# Shaping a nanobody interface against a DUF1934 protein

The target is a DUF1934 domain-containing protein from Bacillota: MKKEVLITIRGSQRNEWGEEDTIELTTLGYLYKKPDCYYLVYHESEVSGMEGTTTTIKIEPSRVTLNRMGKNEQKSVFEQGVFHECMYITPFGMMSLAVHPSEVFIDLTEMGGTIKLLYELNLERQKVSDNFLSIEVKEA

The starting binder is a nanobody: EVQLVESGGGLVQPGRSLTLSCAASGFIIWFYIYGWYRQAPGKQRELVAAILFFFTEYADSVKGRFTISRDNAKNSIYLQMNSLRPEDTALYYCAAFSIIQDHMYWGQGTQVTVSS

Computed backbone of the complex, before any changes:
């Protein structure tokens, strides 16, 4: 099954000094249903400023995999309590990026729903921030 | 709104030094990777130096001659350029990359010309 959906992404990061930066993005994309997971796919060429990057989000019952391919490259696996490290390719070069989720909330059906992630973000093995990511999916 | 403003460019003789400054207004400096790019006439824009926390990276052509630094209290990024050569002549851009937004911000550039 493939369905056009409206994807609303809200994110925040907060450092140890209490400073906070946030984003909100609404874009069209596709929801795919597979026997044992869902996929969300959208292009980052719009308000994100990441033209030429495709984001694919694989949603399993208790695990979310975020994969960005193109000009920037990232593969992050969100599984509650699991530290996952990947190579993060940026305009300034490559670095280690890791996520350590405390919460992975998934409430998604073929009719849409919500994914919420609460996690620590690490760069070059140094904690940068506490992050929140909310992905809302609605039929288009 | 966020803004990057470069200053400190100019005309200098080979072997001399120059310091570029970049004022980063509207940024929470901790959440960005900062760097300097340069573009010589007819060439592609190339990375010169980058800084994230206390980690720094340099293009091979400037290692040992250039030093990037940042001053969090002044919200500023600097490029100290020593032993300048004619091939360092370029328009120098300050840039910032937001990790959470995956977005690159650019300054307007400051010209550096190295000639006798």
């Amino acid at each position: 099954m493939k369905k056009e959906v409206l994807i609303t992404i809200r994110g925040s990061q907060r450092n140890e000094w209490g400073e906070e930066d946030t984003i909100e993005l609404t874009t069209l994309g596709y929801l795919y249903k597979k026997p044992d997971c869902y996929y969300l796919v959208y292009h980052e060429s719009e308000v994100s400023g990441m033209e030429g990057t495709t984001t694919t989000i694989k949603i399993e019952p208790s695990r979310v995999t975020l994969n960005r391919m193109g000009k920037n490259e990232q593969k992050s696996v969100f599984e509650q309590g699991v530290f996952h490290e990947c190579m993060y390719i940026t305009p300034f070069g490559m670095m280690s990026l890791a996520v350590h989720p405390s919460e992975v909330f998934i409430d998604l059906t073929e009719m849409g729903g919500t994914i919420k992630l609460l996690y620590e973000l690490n760069l070059e093995r140094q904690k940068v921030s506490d992050n929140f990511l909310s992905i809302e999916v609605k039929e288009a | 709104e966020v803004q990057l403003v470069e200053s400190g460019g100019g005309l200098v003789q080979p072997g001399r030094s120059l310091t570029l400054s970049c004022a980063a207004s509207g940024f929470i400096i901790w959440f960005y990777i900062y760097g300097w790019y340069r573009q010589a006439p007819g060439k592609q824009r190339e990375l010169v130096a980058a800084i994230l926390f206390f980690f720094t990276e340099y293009a091979d052509s400037v290692k040992g001659r250039f030093t990037i630094s940042r001053d969090n209290a002044k919200n500023s990024i600097y490029l100290q350029m020593n032993s300048l050569r004619p091939e360092d002549t370029a328009l120098y851009y300050c840039a910032a990359f937001s990790i959470i937004q995956d977005h690159m911000y650019w300054g307007q550039g400051t010209q550096v010309t190295v000639s006798s």

In the starting model, the binder's CDR1 loop covers target residues between Gln13 and Asp21, CDR2 meets Met95 and the stretch around Leu123, and CDR3 reaches from Ile23 to Tyr88. Target Phe92 nestles among loop and framework side chains. Every structure and every change in binding described here is predicted, not measured. Numbering is sequential along each chain, and all substitutions are in the binder.

## Trial 1

Phenylalanine 55 to isoleucine accompanies aspartate 102 to glycine. Phe55 rests against target Glu124, while Asp102 forms a salt bridge with target Arg68 and a hydrogen bond with Tyr88. The calculation favors the pair, which becomes the incumbent, or best design so far. Ile55 keeps its neighbor, Gly102 makes only glancing contacts, and target Tyr88 now bonds to the binder's Ile99 backbone. Glycine may let CDR3 settle differently, but neither substitution is isolated.

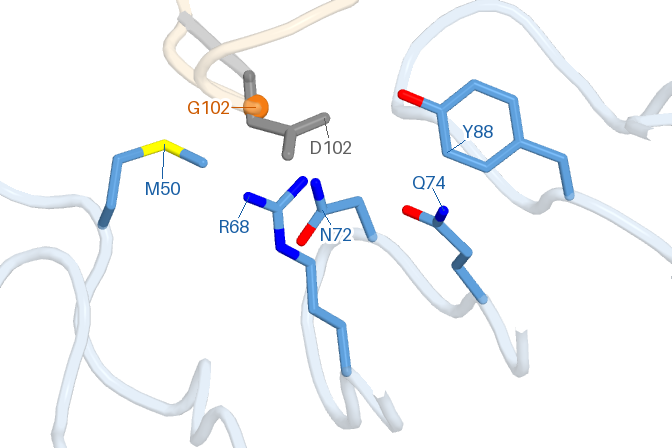
Aspartate 102 to glycine (old side chain gray, new residue orange), with target Met50, Arg68, Asn72 and Tyr88 in blue. Throughout, dashed lines are the polar contacts of just the one model drawn; some don't hold up in repeat predictions, and the text doesn't count them.

## Trial 2

Phenylalanine 31 to leucine is paired with isoleucine 100 to serine. Phe31 spans target Gln13 to Asn15 and Glu19 to Asp21; Ile100 touches target Ser12 and Gln13. The variant is strongly disfavored. It has no reliable placement, and either substitution could be responsible.

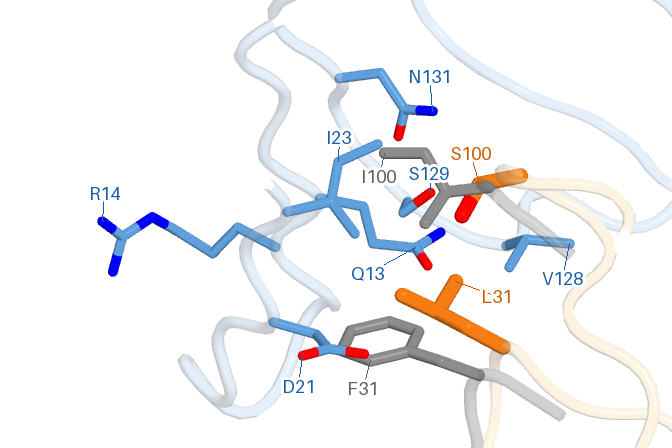
Phenylalanine 31 to leucine and isoleucine 100 to serine, overlaid on the incumbent's pose near target Gln13, Asp21 and Ile23.

## Trial 3

Isoleucine 100 to serine now comes alone, again beside target Ser12 and Gln13. The calculation is essentially indifferent, and the incumbent stays. Ser100 hydrogen-bonds to target Gln13, perhaps offsetting lost packing. This points to Leu31 as the previous trial's liability.

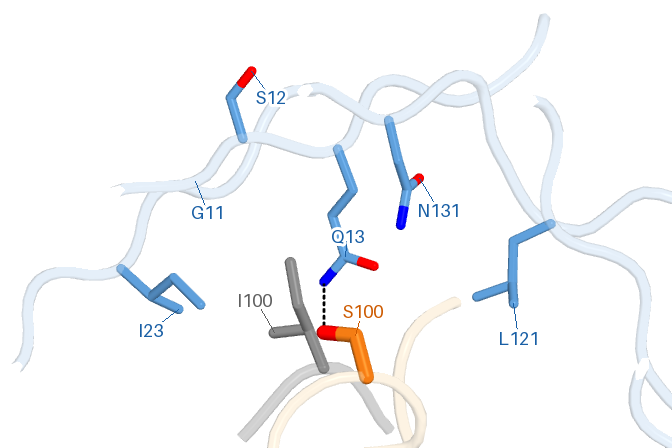
Isoleucine 100 to serine, near target Ser12, Gln13 and Asn131.

## Trial 4

Glycine 35 to phenylalanine joins phenylalanine 97 to tyrosine. Gly35 grazes target Phe92, while Phe97 lies against target Asn72, Tyr88 and Thr90 to Phe92. The calculation strongly disfavors this pair and settles on no dependable complex. Both add bulk, so crowding is plausible.

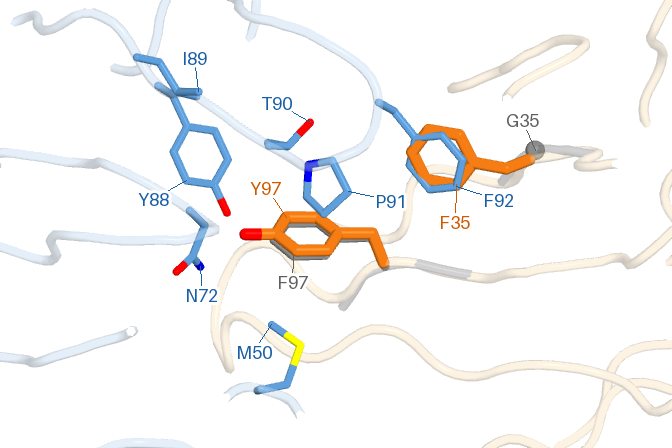
Glycine 35 to phenylalanine and phenylalanine 97 to tyrosine, overlaid on the incumbent's pose near target Tyr88, Pro91 and Phe92.

## Trial 5

Phenylalanine 54 to serine is combined with isoleucine 100 to serine. Phe54 only brushes target Gln126; Ile100 meets target Ser12 and Gln13. The combination is favored, and both serines carry forward. Ser54 has no stable partner, Ser100 bonds to target Gln13, and CDR1 gains contact with target Val128. Since Ser100 alone is neutral, the gain appears to depend on Ser54, perhaps because it removes an exposed hydrophobic ring.

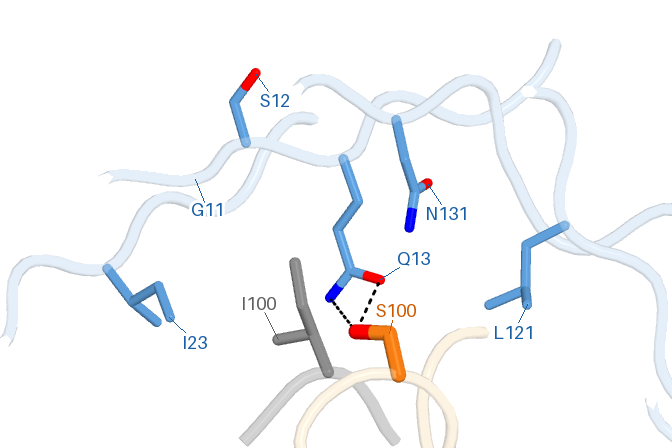
Isoleucine 100 to serine, with target Ser12, Gln13 and Ile23.

## Trial 6

Phenylalanine 31 to isoleucine replaces the ring touching target Gln13 to Asn15, Asp21 and Val128. It is heavily disfavored, and the binder's position becomes uncertain. A branched aliphatic chain probably cannot cover these strands as a flat ring does.

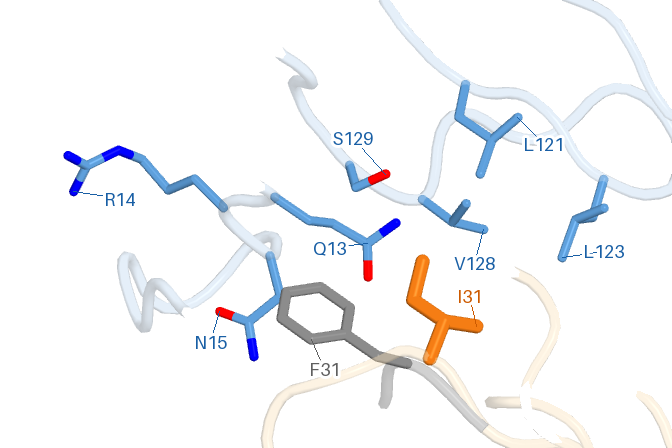
Phenylalanine 31 to isoleucine, near target Gln13, Asn15 and Val128.

## Trial 7

Phenylalanine 53 to lysine and glutamine 101 to threonine alter residues touching target Gln126 and Ile23, respectively. The calculation disfavors them by a wide margin. Lys53 bonds to the target's Lys127 backbone and Thr101 retains its contact, but CDR1 loses its packing against target Gln126 and Val128. That loss may outweigh the new bond.

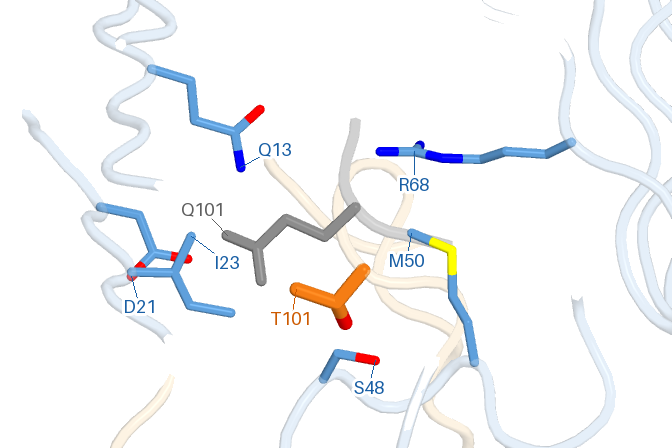
Glutamine 101 to threonine, near target Asp21 and Ile23.

## Trial 8

Leucine 52 to phenylalanine comes with methionine 104 to glutamate. Leu52 contacts target Met95, Leu123 and Glu124; Met104 covers target Pro91 and Phe92. Strongly disfavored, the variant cannot be placed with confidence. A bulkier ring, a charge against a hydrophobic loop, or both could be the cause.

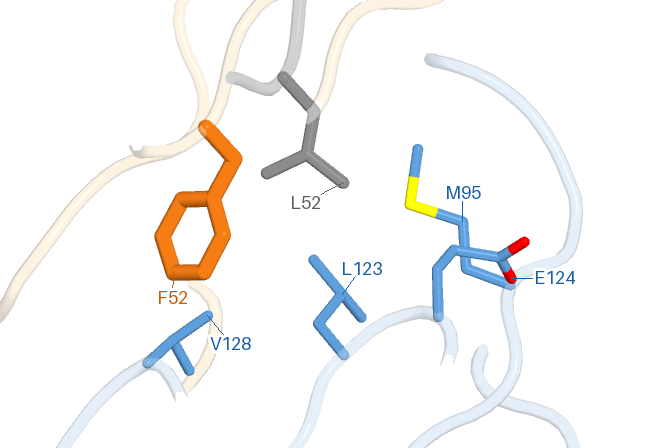
Leucine 52 to phenylalanine, near target Met95, Leu123 and Glu124.

## Trial 9

Isoleucine 55 to serine accompanies isoleucine 99 to proline. Ile55 touches target Glu124; Ile99 meets target Leu123 and Val128 and bonds through its backbone to Tyr88. The calculation favors this variant, making it the incumbent. Ser55 has no lasting contact, while Pro99 keeps the backbone bond and sits against target Met95 and Leu123. Binder Tyr32 and Ser100 gain hydrogen bonds to target Asp21 and Asn131, respectively. Proline may stiffen CDR3 usefully, though its contribution cannot be separated from serine's.

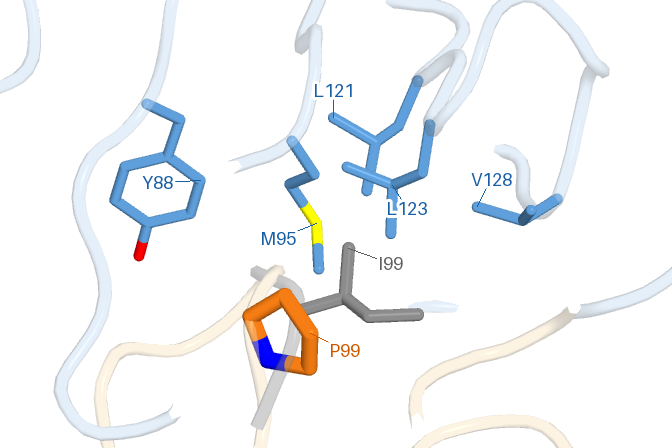
Isoleucine 99 to proline, near target Tyr88, Met95 and Leu123.

## Trial 10

Phenylalanine 31 to glutamine is tried with glutamate 57 to aspartate. Phe31 spans the target's Gln13 and Asp21 strands; Glu57 skims target Phe92. The pair is disfavored. Gln31 bonds to target Gln13 and Asn15 and touches Val128, while Asp57 lacks a consistent partner. The bonds may not repay the lost ring, although Asp57 could also contribute.

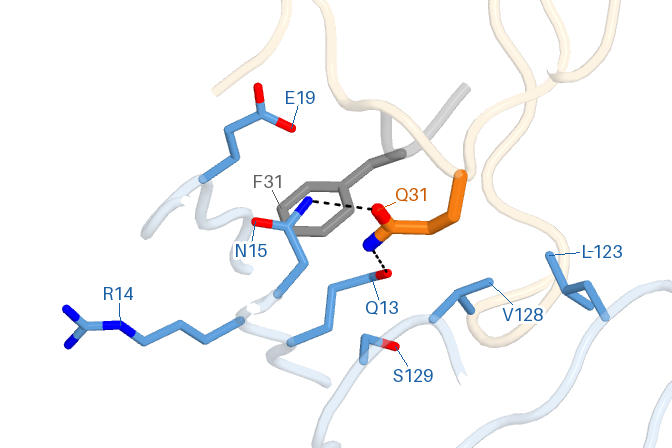
Phenylalanine 31 to glutamine, near target Gln13, Asn15 and Val128.

## Trial 11

Serine 54 to threonine enlarges a residue with no persistent target contact. It is neither favored nor disfavored, so serine remains. Thr54 hydrogen-bonds to target Glu124, a bond perhaps worth little where water competes.

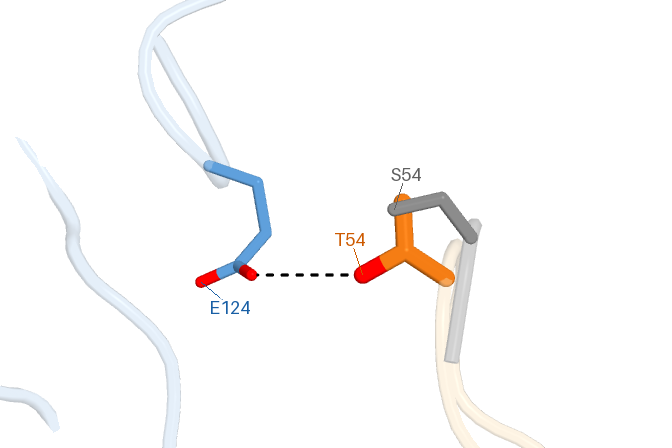
Serine 54 to threonine, beside target Glu124.

## Trial 12

Alanine 95 to isoleucine changes a small side chain resting on target Phe92. The calculation disfavors it. Ile95 keeps that contact, but CDR1 contacts rearrange: binder Ile28 loses target Glu19 and Glu20, and binder Phe31 loses target Asn15. The extra bulk may displace the nanobody.

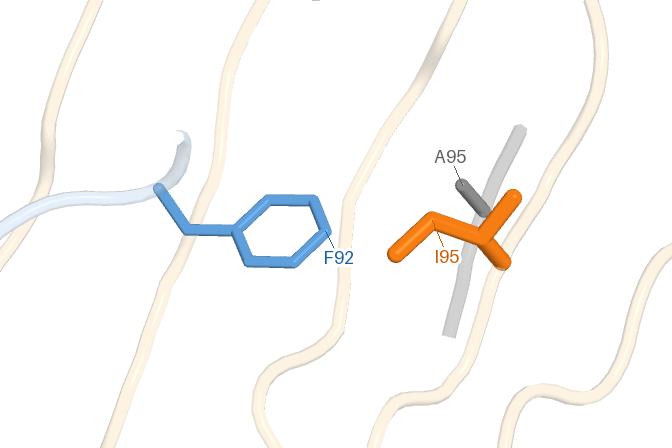
Alanine 95 to isoleucine, beside target Phe92.

## Trial 13

Glutamate 57 to asparagine removes a charge at the fringe of target Phe92. This is strongly disfavored. Asn57 bonds to that residue's backbone, while CDR1 loses the same contacts as in trial 12. The contacts do not explain so large a penalty.

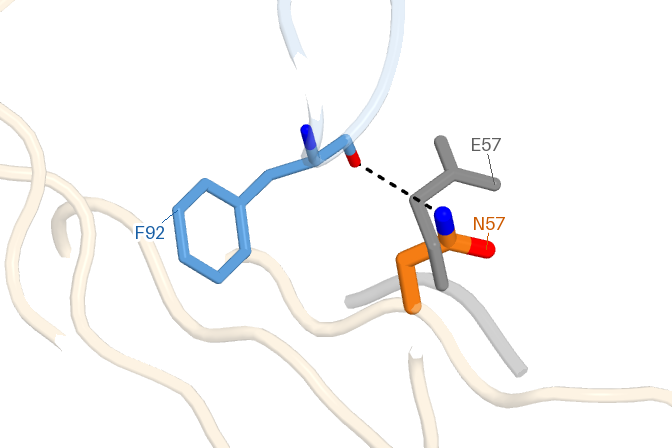
Glutamate 57 to asparagine, beside target Phe92.

## Trial 14

Phenylalanine 31 to isoleucine returns with isoleucine 33 to valine. Phe31 covers the target's Gln13 and Asp21 strands; Ile33 touches target Phe92 and Met95. The calculation heavily disfavors the result. Ile31 reaches only target Gln13 and Val128, and Val33 loses target Met95. Trial 6 suggests that losing the ring could suffice.

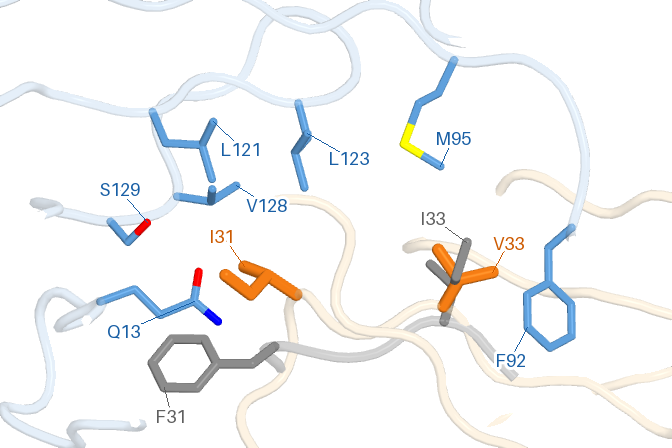
Phenylalanine 31 to isoleucine and isoleucine 33 to valine, near target Gln13, Phe92, Met95 and Val128.

## Trial 15

Tryptophan 30 to aspartate replaces a large ring lightly touching target Asn15, Trp17 and Glu19. The substitution is favored and retained. Asp30 also makes only slight contacts, but binder Phe31 gains target Val128 and Ser129, and binder Ser54 bonds to target Glu124. Removing an underused ring may let its neighbor seat more fully.

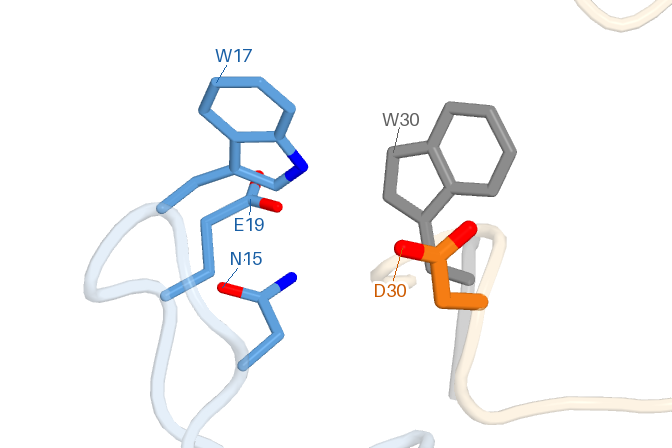
Tryptophan 30 to aspartate, near target Asn15, Trp17 and Glu19.

## What the target asks of a binder

The best design, strongly favored over the start by the calculation, is: EVQLVESGGGLVQPGRSLTLSCAASGFIIDFYIYGWYRQAPGKQRELVAAILFSSTEYADSVKGRFTISRDNAKNSIYLQMNSLRPEDTALYYCAAFSPSQGHMYWGQGTQVTVSS

It carries Asp30, Ser54, Ser55, Pro99, Ser100 and Gly102, and its interface is confidently predicted.

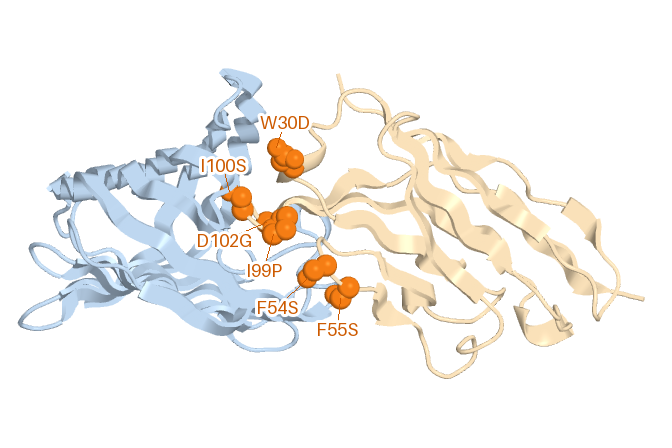
The final complex, with the target pale blue, the binder pale orange and the substituted side chains as orange spheres.

The predictions favor a flat aromatic ring at binder position 31, spanning target Gln13 to Asn15, Asp21 and Val128. Around target Phe92, they favor keeping the hydrophobic cradle of binder Ile33, Tyr37, Leu47, Ala50, Leu52, Phe97 and Met104, with small residues at 35 and 95. Binder Phe53 and Pro99 cover target Met95 and Leu123, while binder Tyr32, Ser100, Gln101 and the Pro99 backbone supply hydrogen bonds. At the lightly engaged binder positions 30 and 54, small polar residues are preferred to large rings.

The predictions argue against replacing binder Phe31, enlarging Ala95 to isoleucine, or changing Glu57 to asparagine. Added bulk at 35, 52 or 97 and charge at 53 or 104 are also suspect, though tested only in pairs. A new hydrogen bond alone is a poor guide to better predicted binding.